The target, an archaeal Roadblock/LC7 domain-containing protein: MKFTTARLCGGKALMAISSDELSIDTEAAARYMESQGCAVTQADDMMAVFQWNGMEVTLYRQGKVMFFPLEDKALCIRYATEMLESLEHALP

The starting binder, a nanobody of 116 residues: EVQLVESGGGLVQPGRSLTLSCAASGFTTSDALMGWYRQAPGKQRELVAAIVREFHDYADSVKGRFTISRDNAKNSIYLQMNSLRPEDTALYYCAALITGEGSFYWGQGTQVTVSS

Predicted complex (target, then binder):
């Protein structure tokens, strides 16, 4: 899975954007993250927002993942890869 | 002070179009996830369209009929609603998730009624 990155919030947030067009079950992902001890603040069928690894994470159904605070592009890609691979393994 | 003000709702016949507007103040819409939610009587509020930067997504029930857009100069978002159906009848809310705040800001809502 390949990503490009985009900055938001004056460079304090980074979004990893999957090159593949994905359709993630964001409500199932939120339930999984909650089962792993992450606080979930919003979940619907287009996005989930939760706390992970000390960051606010927004997971979009289309395979975009935003991290705040995060300014390191290499970490952004690594975190998005780890998260999406974990979800792929854990979700049906 | 964060404020979201919706406008553009009304009573229309099935098959017609409406454009909803949401003017934002107290933050820059390009730094937030912006969305349109709707709530019909007796139903749960649902997200119908969302925009972040140039990326957007839609609920399956409105895909191909509704278009979300942003005008940075007016710090506003819009929802173009075409081919309206009676099931689109709802109170439509503008919402914003400002990065780092963990919860949504909401407008007061604008009523859309689709009736023959």
């Amino acid at each position: 899975m390949k990503f490009t990155t985009a900055r938001l919030c004056g460079g304090k947030a980074l979004m990893a954007i999957s090159s593949d067009e994905l359709s993630i079950d964001t409500e199932a992902a939120a339930r999984y993250m909650e089962s792993q001890g992450c606080a979930v603040t919003q979940a619907d069928d287009m996005m989930a927002v939760f706390q992970w690894n000390g960051m606010e994470v927004t997971l979009y159904r289309q395979g975009k993942v935003m991290f705040f605070p995060l300014e390191d592009k290499a970490l952004c890609i690594r975190y998005a890869t780890e998260m999406l691979e974990s979800l792929e393994h854990a979700l049906p | 002070e964060v404020q979201l003000v919706e406008s553009g709702g009304g009573l229309v016949q099935p098959g017609r179009s409406l454009t909803l507007s949401c003017a934002a103040s107290g933050f820059t819409t390009s730094d937030a996830l912006m969305g349109w939610y709707r709530q019909a009587p007796g139903k749960q509020r649902e997200l119908v369209a969302a925009i972040v930067r140039e990326f957007h997504d839609y609920a399956d029930s409105v895909k191909g009929r509704f278009t979300i857009s942003r005008d940075n100069a007016k710090n506003s978002i819009y929802l173009q609603m075409n081919s309206l159906r009676p099931e689109d009848t709802a109170l439509y809310y503008c919402a914003a998730l400002i990065t780092g705040e963990g919860s949504f800001y909401w407008g007061q809502g604008t009523q859309v009624t689709v009736s023959s």

The site lay mostly on the target's strands and mixed nonpolar residues, such as Leu8, Met15, Met47 and Phe68, with charged ones, such as Asp44, Glu56 and Arg61. The nanobody met it with all three binding loops (CDR1, CDR2 and CDR3) and part of its framework. Numbering is sequential along each chain and follows no antibody scheme. All structures and binding effects described here were computed, not measured. Each trial mutated the best design so far, called the parent.

In trial 1, predicted binding after Ser103Arg was better than that of the parent. Neither side chain at this CDR3 position held a steady contact with the target, although binder Leu97 came to rest against target Val49. The benefit may have been indirect or electrostatic. Arg103 was carried forward.

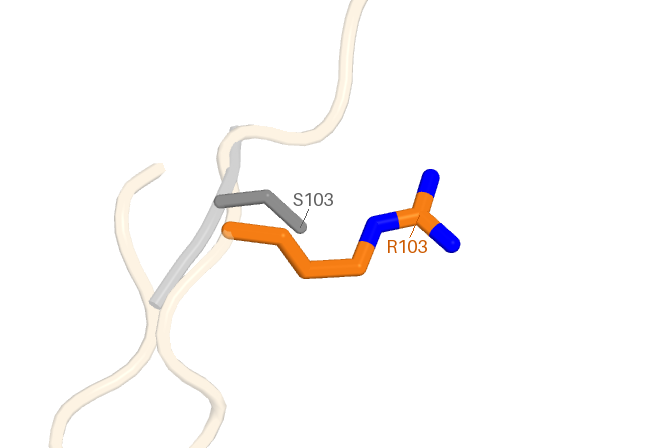
Ser103Arg, with the old side chain in gray and the new in orange; target residues, blue in close-ups, are too distant to be drawn here. Only one of the repeated predictions is pictured each time, with dashes for its possible hydrogen bonds; the description keeps to bonds found in a majority of the models.

With Asp31Phe in place in trial 2, the modelled target was engaged far worse than by the parent. Both side chains at this CDR1 position lay against target Cys9, so the ring found no new partner. Target Gln62 traded a hydrogen bond to the backbone of binder His56 for one to binder Asp57. These small changes did not explain so large a loss.

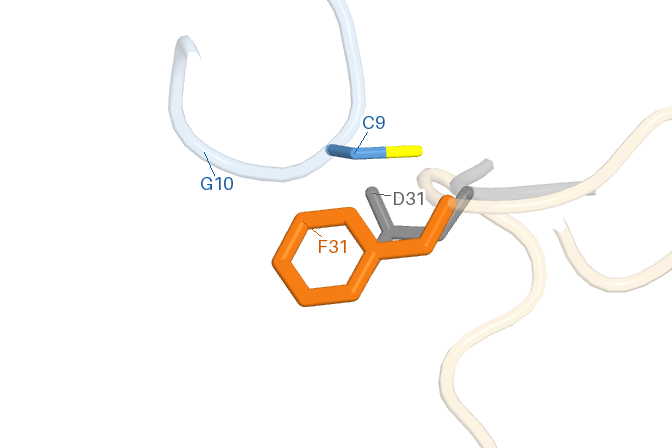
Asp31Phe beside target Cys9 and Gly10.

With Arg53Asp introduced in trial 3, predicted affinity rose sharply. In CDR2, arginine had lain against target Ala6 and Leu8 and hydrogen-bonded to the backbone of target Arg7. Aspartate kept the Leu8 contact and bonded instead to the backbone of target Cys9. Binder Val52 moved from target Met15 to Leu8 and Met66, and binder Phe55 reached target Ala6, while CDR1 gave up some packing. A short carboxylate is well suited to accepting a backbone hydrogen bond, and it may have seated the loop better. Asp53 joined Arg103 in the parent.

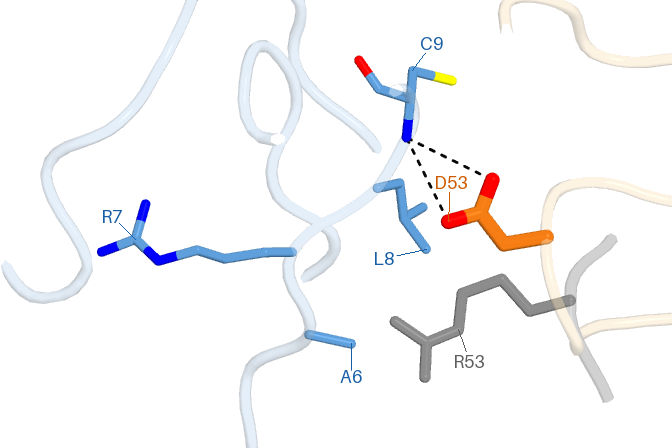
Arg53Asp with target Ala6, Arg7, Leu8 and Cys9.

According to the structural model, Ser30Trp in trial 4 greatly decreased binding. The CDR1 serine had grazed target Cys9, whereas tryptophan found no lasting partner. Despite gains elsewhere, binder Asp53 lost its bond to the target backbone and binder Val52 left target Leu8, suggesting that the bulky ring disturbed CDR2.

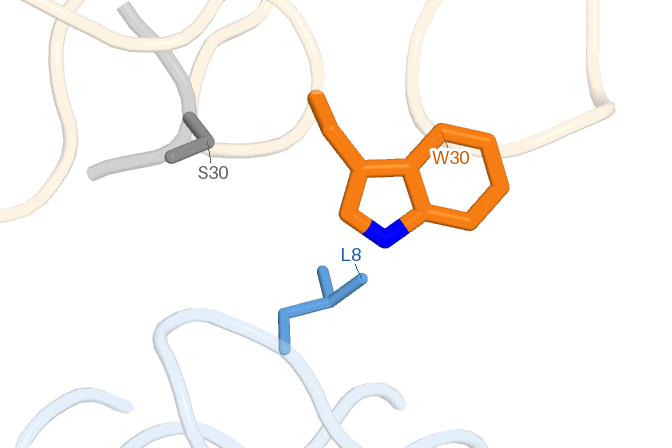
Ser30Trp with target Leu8.

Trial 5 combined Asp31Gly and Asp53Glu, and the result was a steep decline in predicted binding. Binder position 31 still only brushed target Cys9. Glutamate preserved the contacts with target Leu8 and Cys9, but binder Asp57 lost its packing on target Tyr60 and its salt bridge to target Lys64. Either the longer acid or the more flexible glycine could have been responsible.

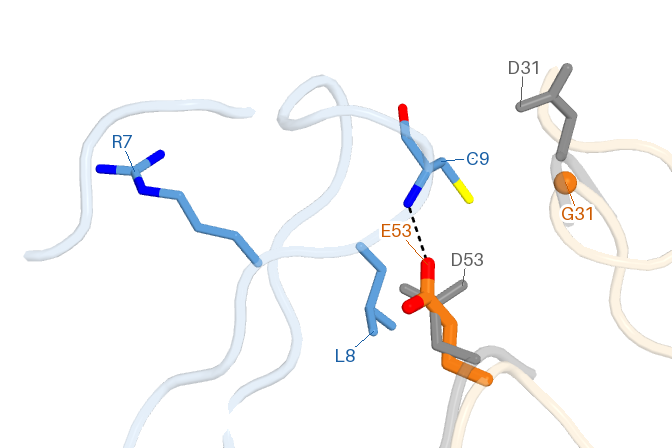
Asp53Glu and Asp31Gly with target Arg7, Leu8 and Cys9.

Introducing Leu97Phe in trial 6 was predicted to lower binding greatly. The ring retained this CDR3 leucine's contacts with target Val49 and Glu56 and added target Thr41. In CDR2, however, binder Val52 changed partners and binder Asp53 lost its bond to target Cys9. The larger side chain probably gained its local contact at the expense of the overall fit.

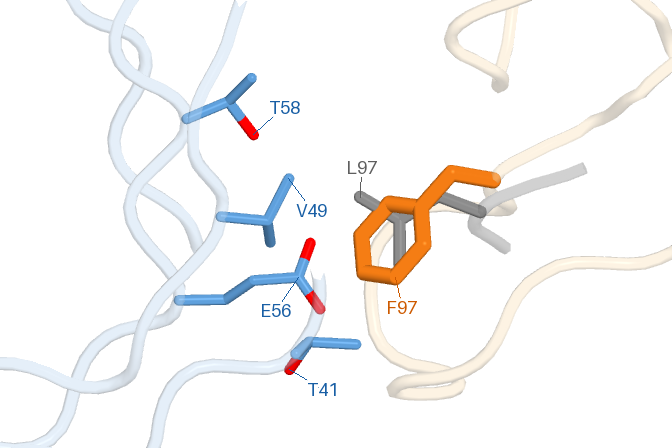
Leu97Phe with target Thr41, Val49, Glu56 and Thr58.

In trial 7, computed binding after Asp57Lys and Arg103Gln was far worse than the parent's. Binder Asp57, in CDR2, had rested on target Tyr60, hydrogen-bonded to target Gln62 and paired with target Lys64, while binder Arg103 had skimmed target Thr41. The variant could not be placed reliably, so its contacts were unknown. Repulsion between the lysines was plausible, but could not be separated from the loss of arginine.

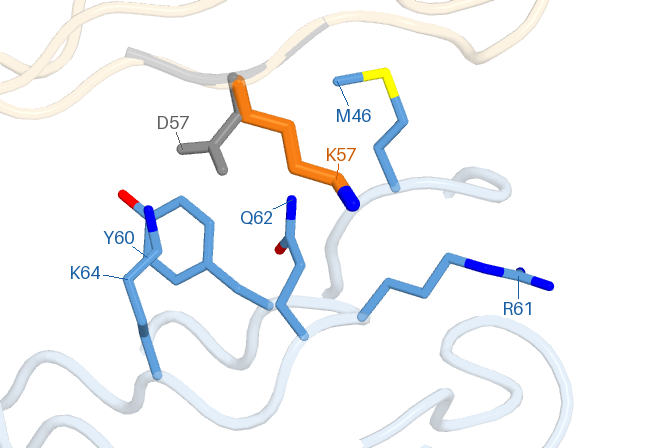
Asp57Lys, laid onto the parent's pose, with target Met46, Tyr60, Arg61, Gln62 and Lys64.

With Arg103Asn alone in trial 8, the target was engaged far worse in the model. Both residues only grazed target Thr41, and binder Asp57 slipped off target Tyr60, so the contacts explained little. Arginine had now outperformed both serine and asparagine, perhaps through its charge or its reach.

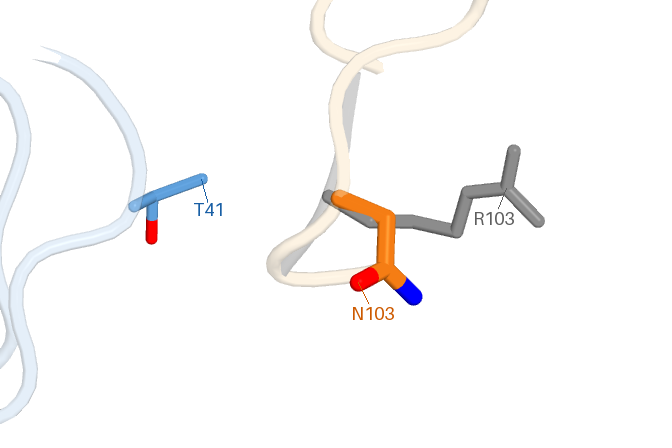
Arg103Asn near target Thr41.

When trial 9 introduced Asp53Met and Phe55Gln, predicted affinity fell steeply. Methionine touched target Ala6 and Leu8 but did not replace the hydrogen bond to target Cys9. The CDR2 phenylalanine had covered target Ala6, Leu8, Met15 and Ile17, and glutamine abandoned that nonpolar patch for target Lys64. Either loss could have been costly.

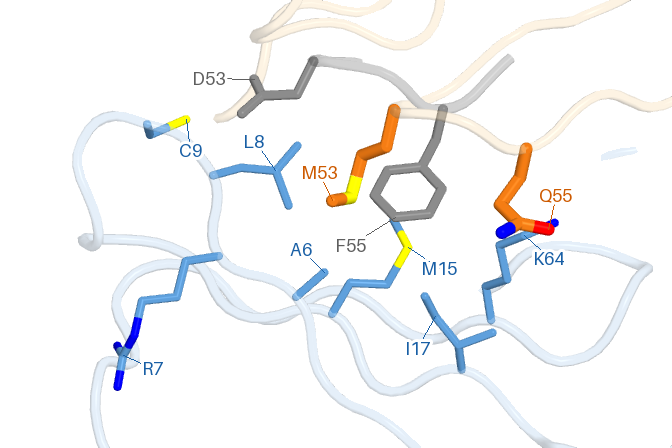
Phe55Gln and Asp53Met with target residues including Ala6, Leu8, Cys9, Met15, Ile17 and Lys64.

By the model's account, Val52Met and Gly100Val in trial 10 strongly decreased binding. Binder Val52 had sat against target Leu8 and Met66, while Gly100 in CDR3 had lightly touched target Glu56 and Phe68. No dependable arrangement emerged for the variant. Both mutations added bulk, so crowding at either position was a reasonable guess.

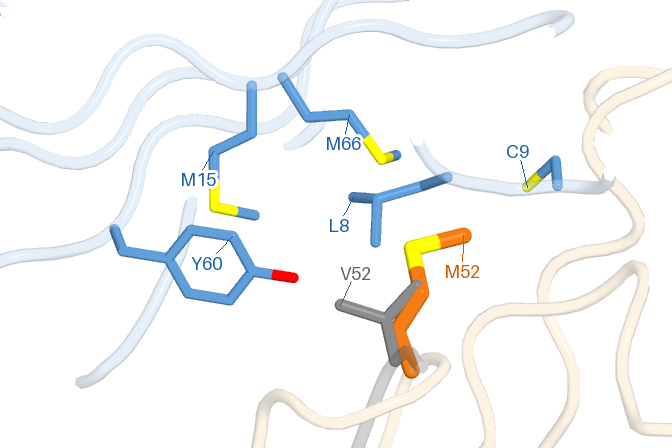
Val52Met with target Leu8, Cys9, Met15, Tyr60 and Met66.

Trial 11 combined His56Thr and Thr99His, and the result was an improvement in predicted binding. Binder position 56, in CDR2, stayed in marginal contact with target Lys64. In CDR3, histidine kept threonine's contacts with target Cys9 and Phe68, reached target Met66 and hydrogen-bonded to target Glu56, which lost its bond to the backbone of binder Gly102. A ring that can both pack and donate a hydrogen bond seemed suited to this mixed surface, although neither mutation was tested alone. Both entered the parent.

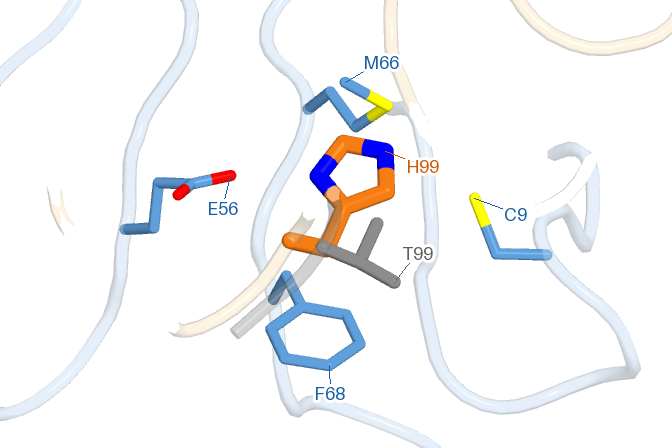
Thr99His with target Cys9, Glu56, Met66 and Phe68.

Introducing Val52Thr in trial 12 lowered computed binding by a wide margin. Valine had pressed against target Met66, whereas threonine only brushed target Leu8 and Tyr60. The loop rearranged, with binder Asp53 losing its hold on target Leu8 and Cys9 and binder Glu54 moving onto target Met15 and Ile17. Since threonine is about the size of valine, the likely problem was a hydroxyl in a nonpolar setting.

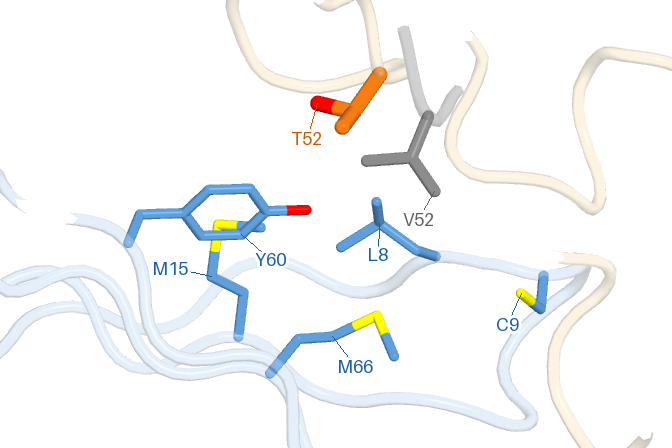
Val52Thr with target Leu8, Cys9, Met15, Tyr60 and Met66.

In trial 13, modelled binding after Tyr58Val was far worse than that of the parent. This CDR2 tyrosine had made only glancing contact with target Met46 and Arg61. The valine's backbone bonded to Arg61, and binder Asp57 shifted from target Tyr60 and Lys64 to target Met46 and Arg61. The new arrangement apparently did not make up for the old.

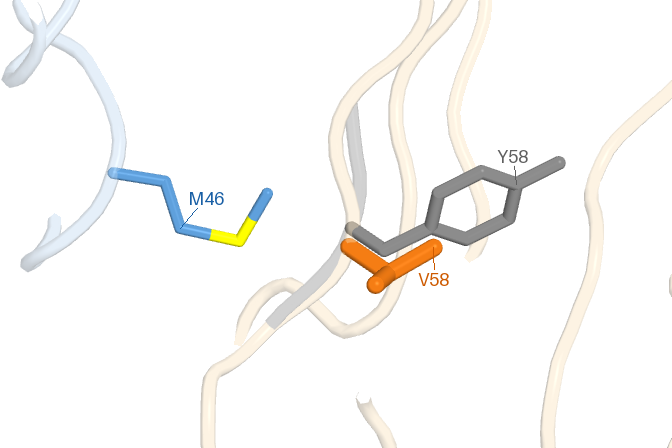
Tyr58Val near target Met46.

With Tyr58Thr and Leu97Phe in place in trial 14, predicted engagement of the target was far poorer. Threonine made the same backbone bond to target Arg61, and phenylalanine again added target Thr41. Binder Val52, Asp53 and Phe55 lost their contacts with target Met66, Cys9 and Ala6, respectively. This resembled the effect of Leu97Phe alone, leaving threonine's share uncertain.

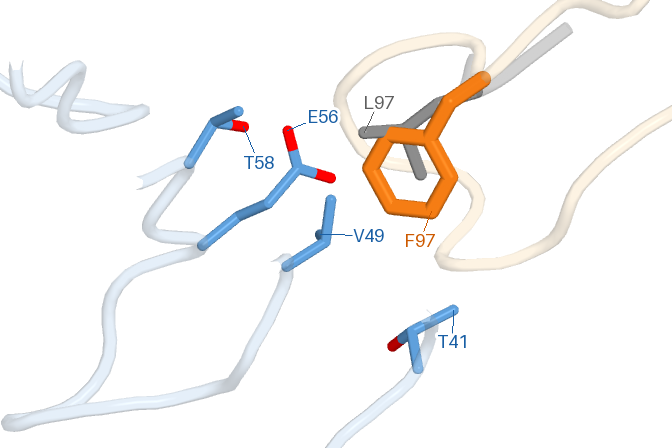
Leu97Phe beside target Thr41, Val49, Glu56 and Thr58.

With Phe104Glu introduced in trial 15, computed affinity dropped sharply. The CDR3 ring had spanned target Thr41, Gln42 and Val49, of which glutamate kept only Gln42. Binder Asp57 also lost its salt bridge to target Lys64. A charged side chain was presumably a poor substitute for a broad ring next to a valine.

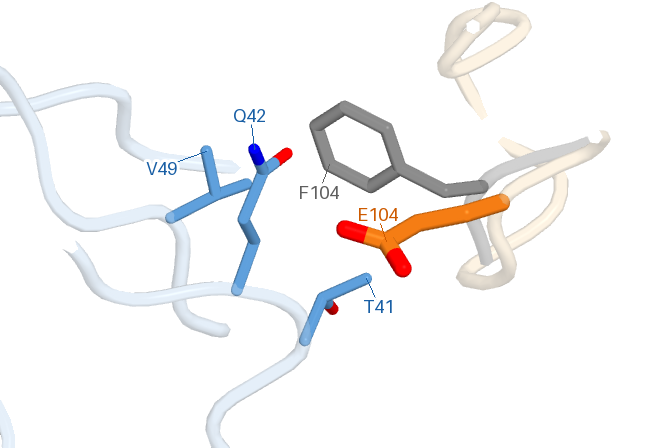
Phe104Glu with target Thr41, Gln42 and Val49.

According to the model, Ser30Gly and Phe104Tyr in trial 16 left binding about the same. Glycine grazed target Cys9, where serine had held no steady contact in this parent. Tyrosine stayed on target Thr41 and Gln42, though not on Val49. Keeping an aromatic ring may have been enough, unless the two mutations offset each other. The parent was retained.

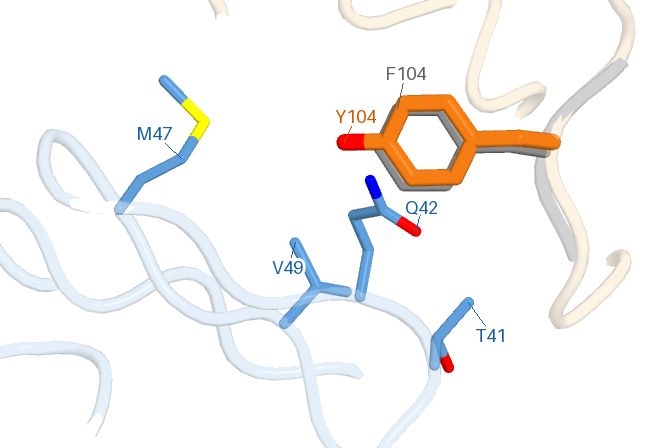
Phe104Tyr with target Thr41, Gln42, Met47 and Val49.

Trial 17 introduced Phe55Trp, and what followed was a large decline in predicted binding. Tryptophan touched target Met15 and Lys64 but gave up phenylalanine's contacts with target Ala6, Leu8 and Ile17. Binder Asp57 also parted from target Tyr60 and Lys64. The double ring appeared too large to settle on the nonpolar patch.

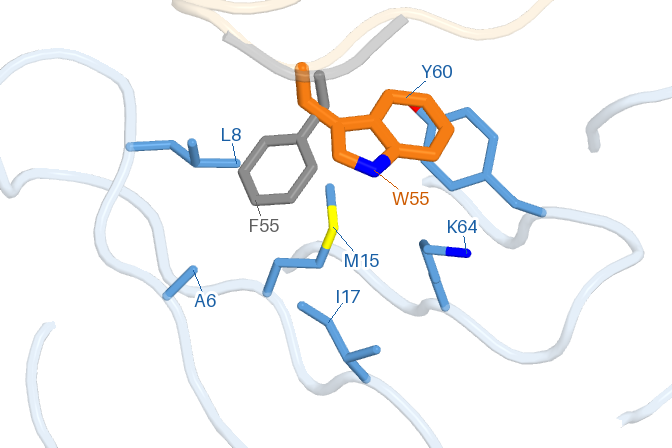
Phe55Trp with target Ala6, Leu8, Met15, Ile17, Tyr60 and Lys64.

Introducing Asp53Tyr and Tyr58Lys in trial 18 was predicted to lower binding substantially. The new tyrosine lay against target Ala6 and Leu8 without bonding to target Cys9, and binder Phe55 lost those same two packing partners, as though displaced. Lysine bonded through its backbone to target Arg61, possibly bringing like charges together. The loss could not be assigned to either mutation alone.

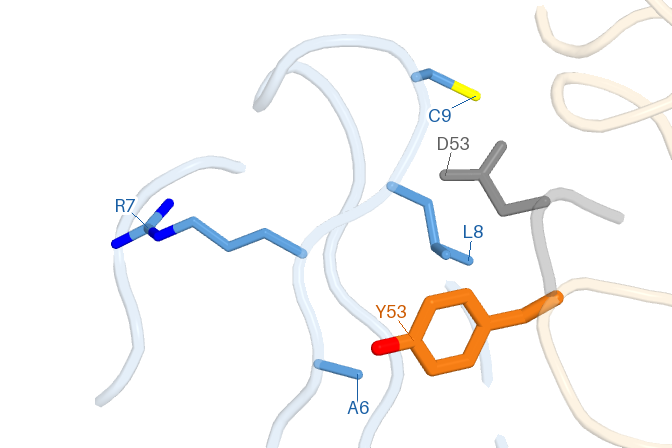
Asp53Tyr with target Ala6, Arg7, Leu8 and Cys9.

The best design overall came from trial 11 and carried Arg53Asp, His56Thr, Thr99His and Ser103Arg. It was predicted to bind far better than the start, and its interface was modelled with confidence.

Its sequence: EVQLVESGGGLVQPGRSLTLSCAASGFTTSDALMGWYRQAPGKQRELVAAIVDEFTDYADSVKGRFTISRDNAKNSIYLQMNSLRPEDTALYYCAALIHGEGRFYWGQGTQVTVSS

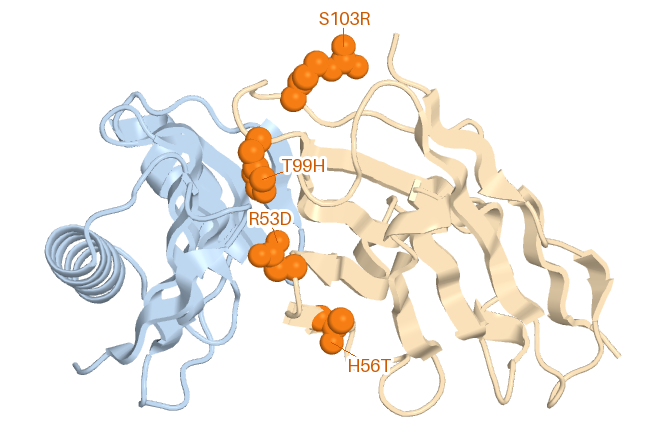
The final complex, with the target in pale blue, the binder in pale orange and the side chains that differ from the start as orange spheres.

The predictions favored a closely fitted CDR2. That meant a small nonpolar Val52 against target Met66, a short acidic Asp53 bonded to the backbone of target Cys9, and Phe55 across target Ala6, Leu8, Met15 and Ile17. Binder Asp57 completed the loop's hold by meeting target Tyr60, Gln62 and Lys64.

In CDR3, they favored the moderate bulk of Leu97 on target Val49 and an aromatic ring at position 104 over target Thr41 and Gln42. Binder His99, tested only alongside Thr56, supplied both packing and a hydrogen bond to target Glu56, while binder Arg103 was preferred despite little direct contact. Around these loops, binder Leu33 and Leu47 covered target Met47, binder Tyr37 bonded to target Asp44, and binder Asp60 paired with target Arg61.

The predictions argued against large rings at binder positions 30, 31 and 97, tryptophan at 55, a hydroxyl at 52, valine in place of Tyr58 and an acid at 104. Lysine at 57 and longer side chains at 53 were also suspect, though mostly on the evidence of paired mutations. A new contact seldom paid off in these models when it came with a loss of the CDR2 fit.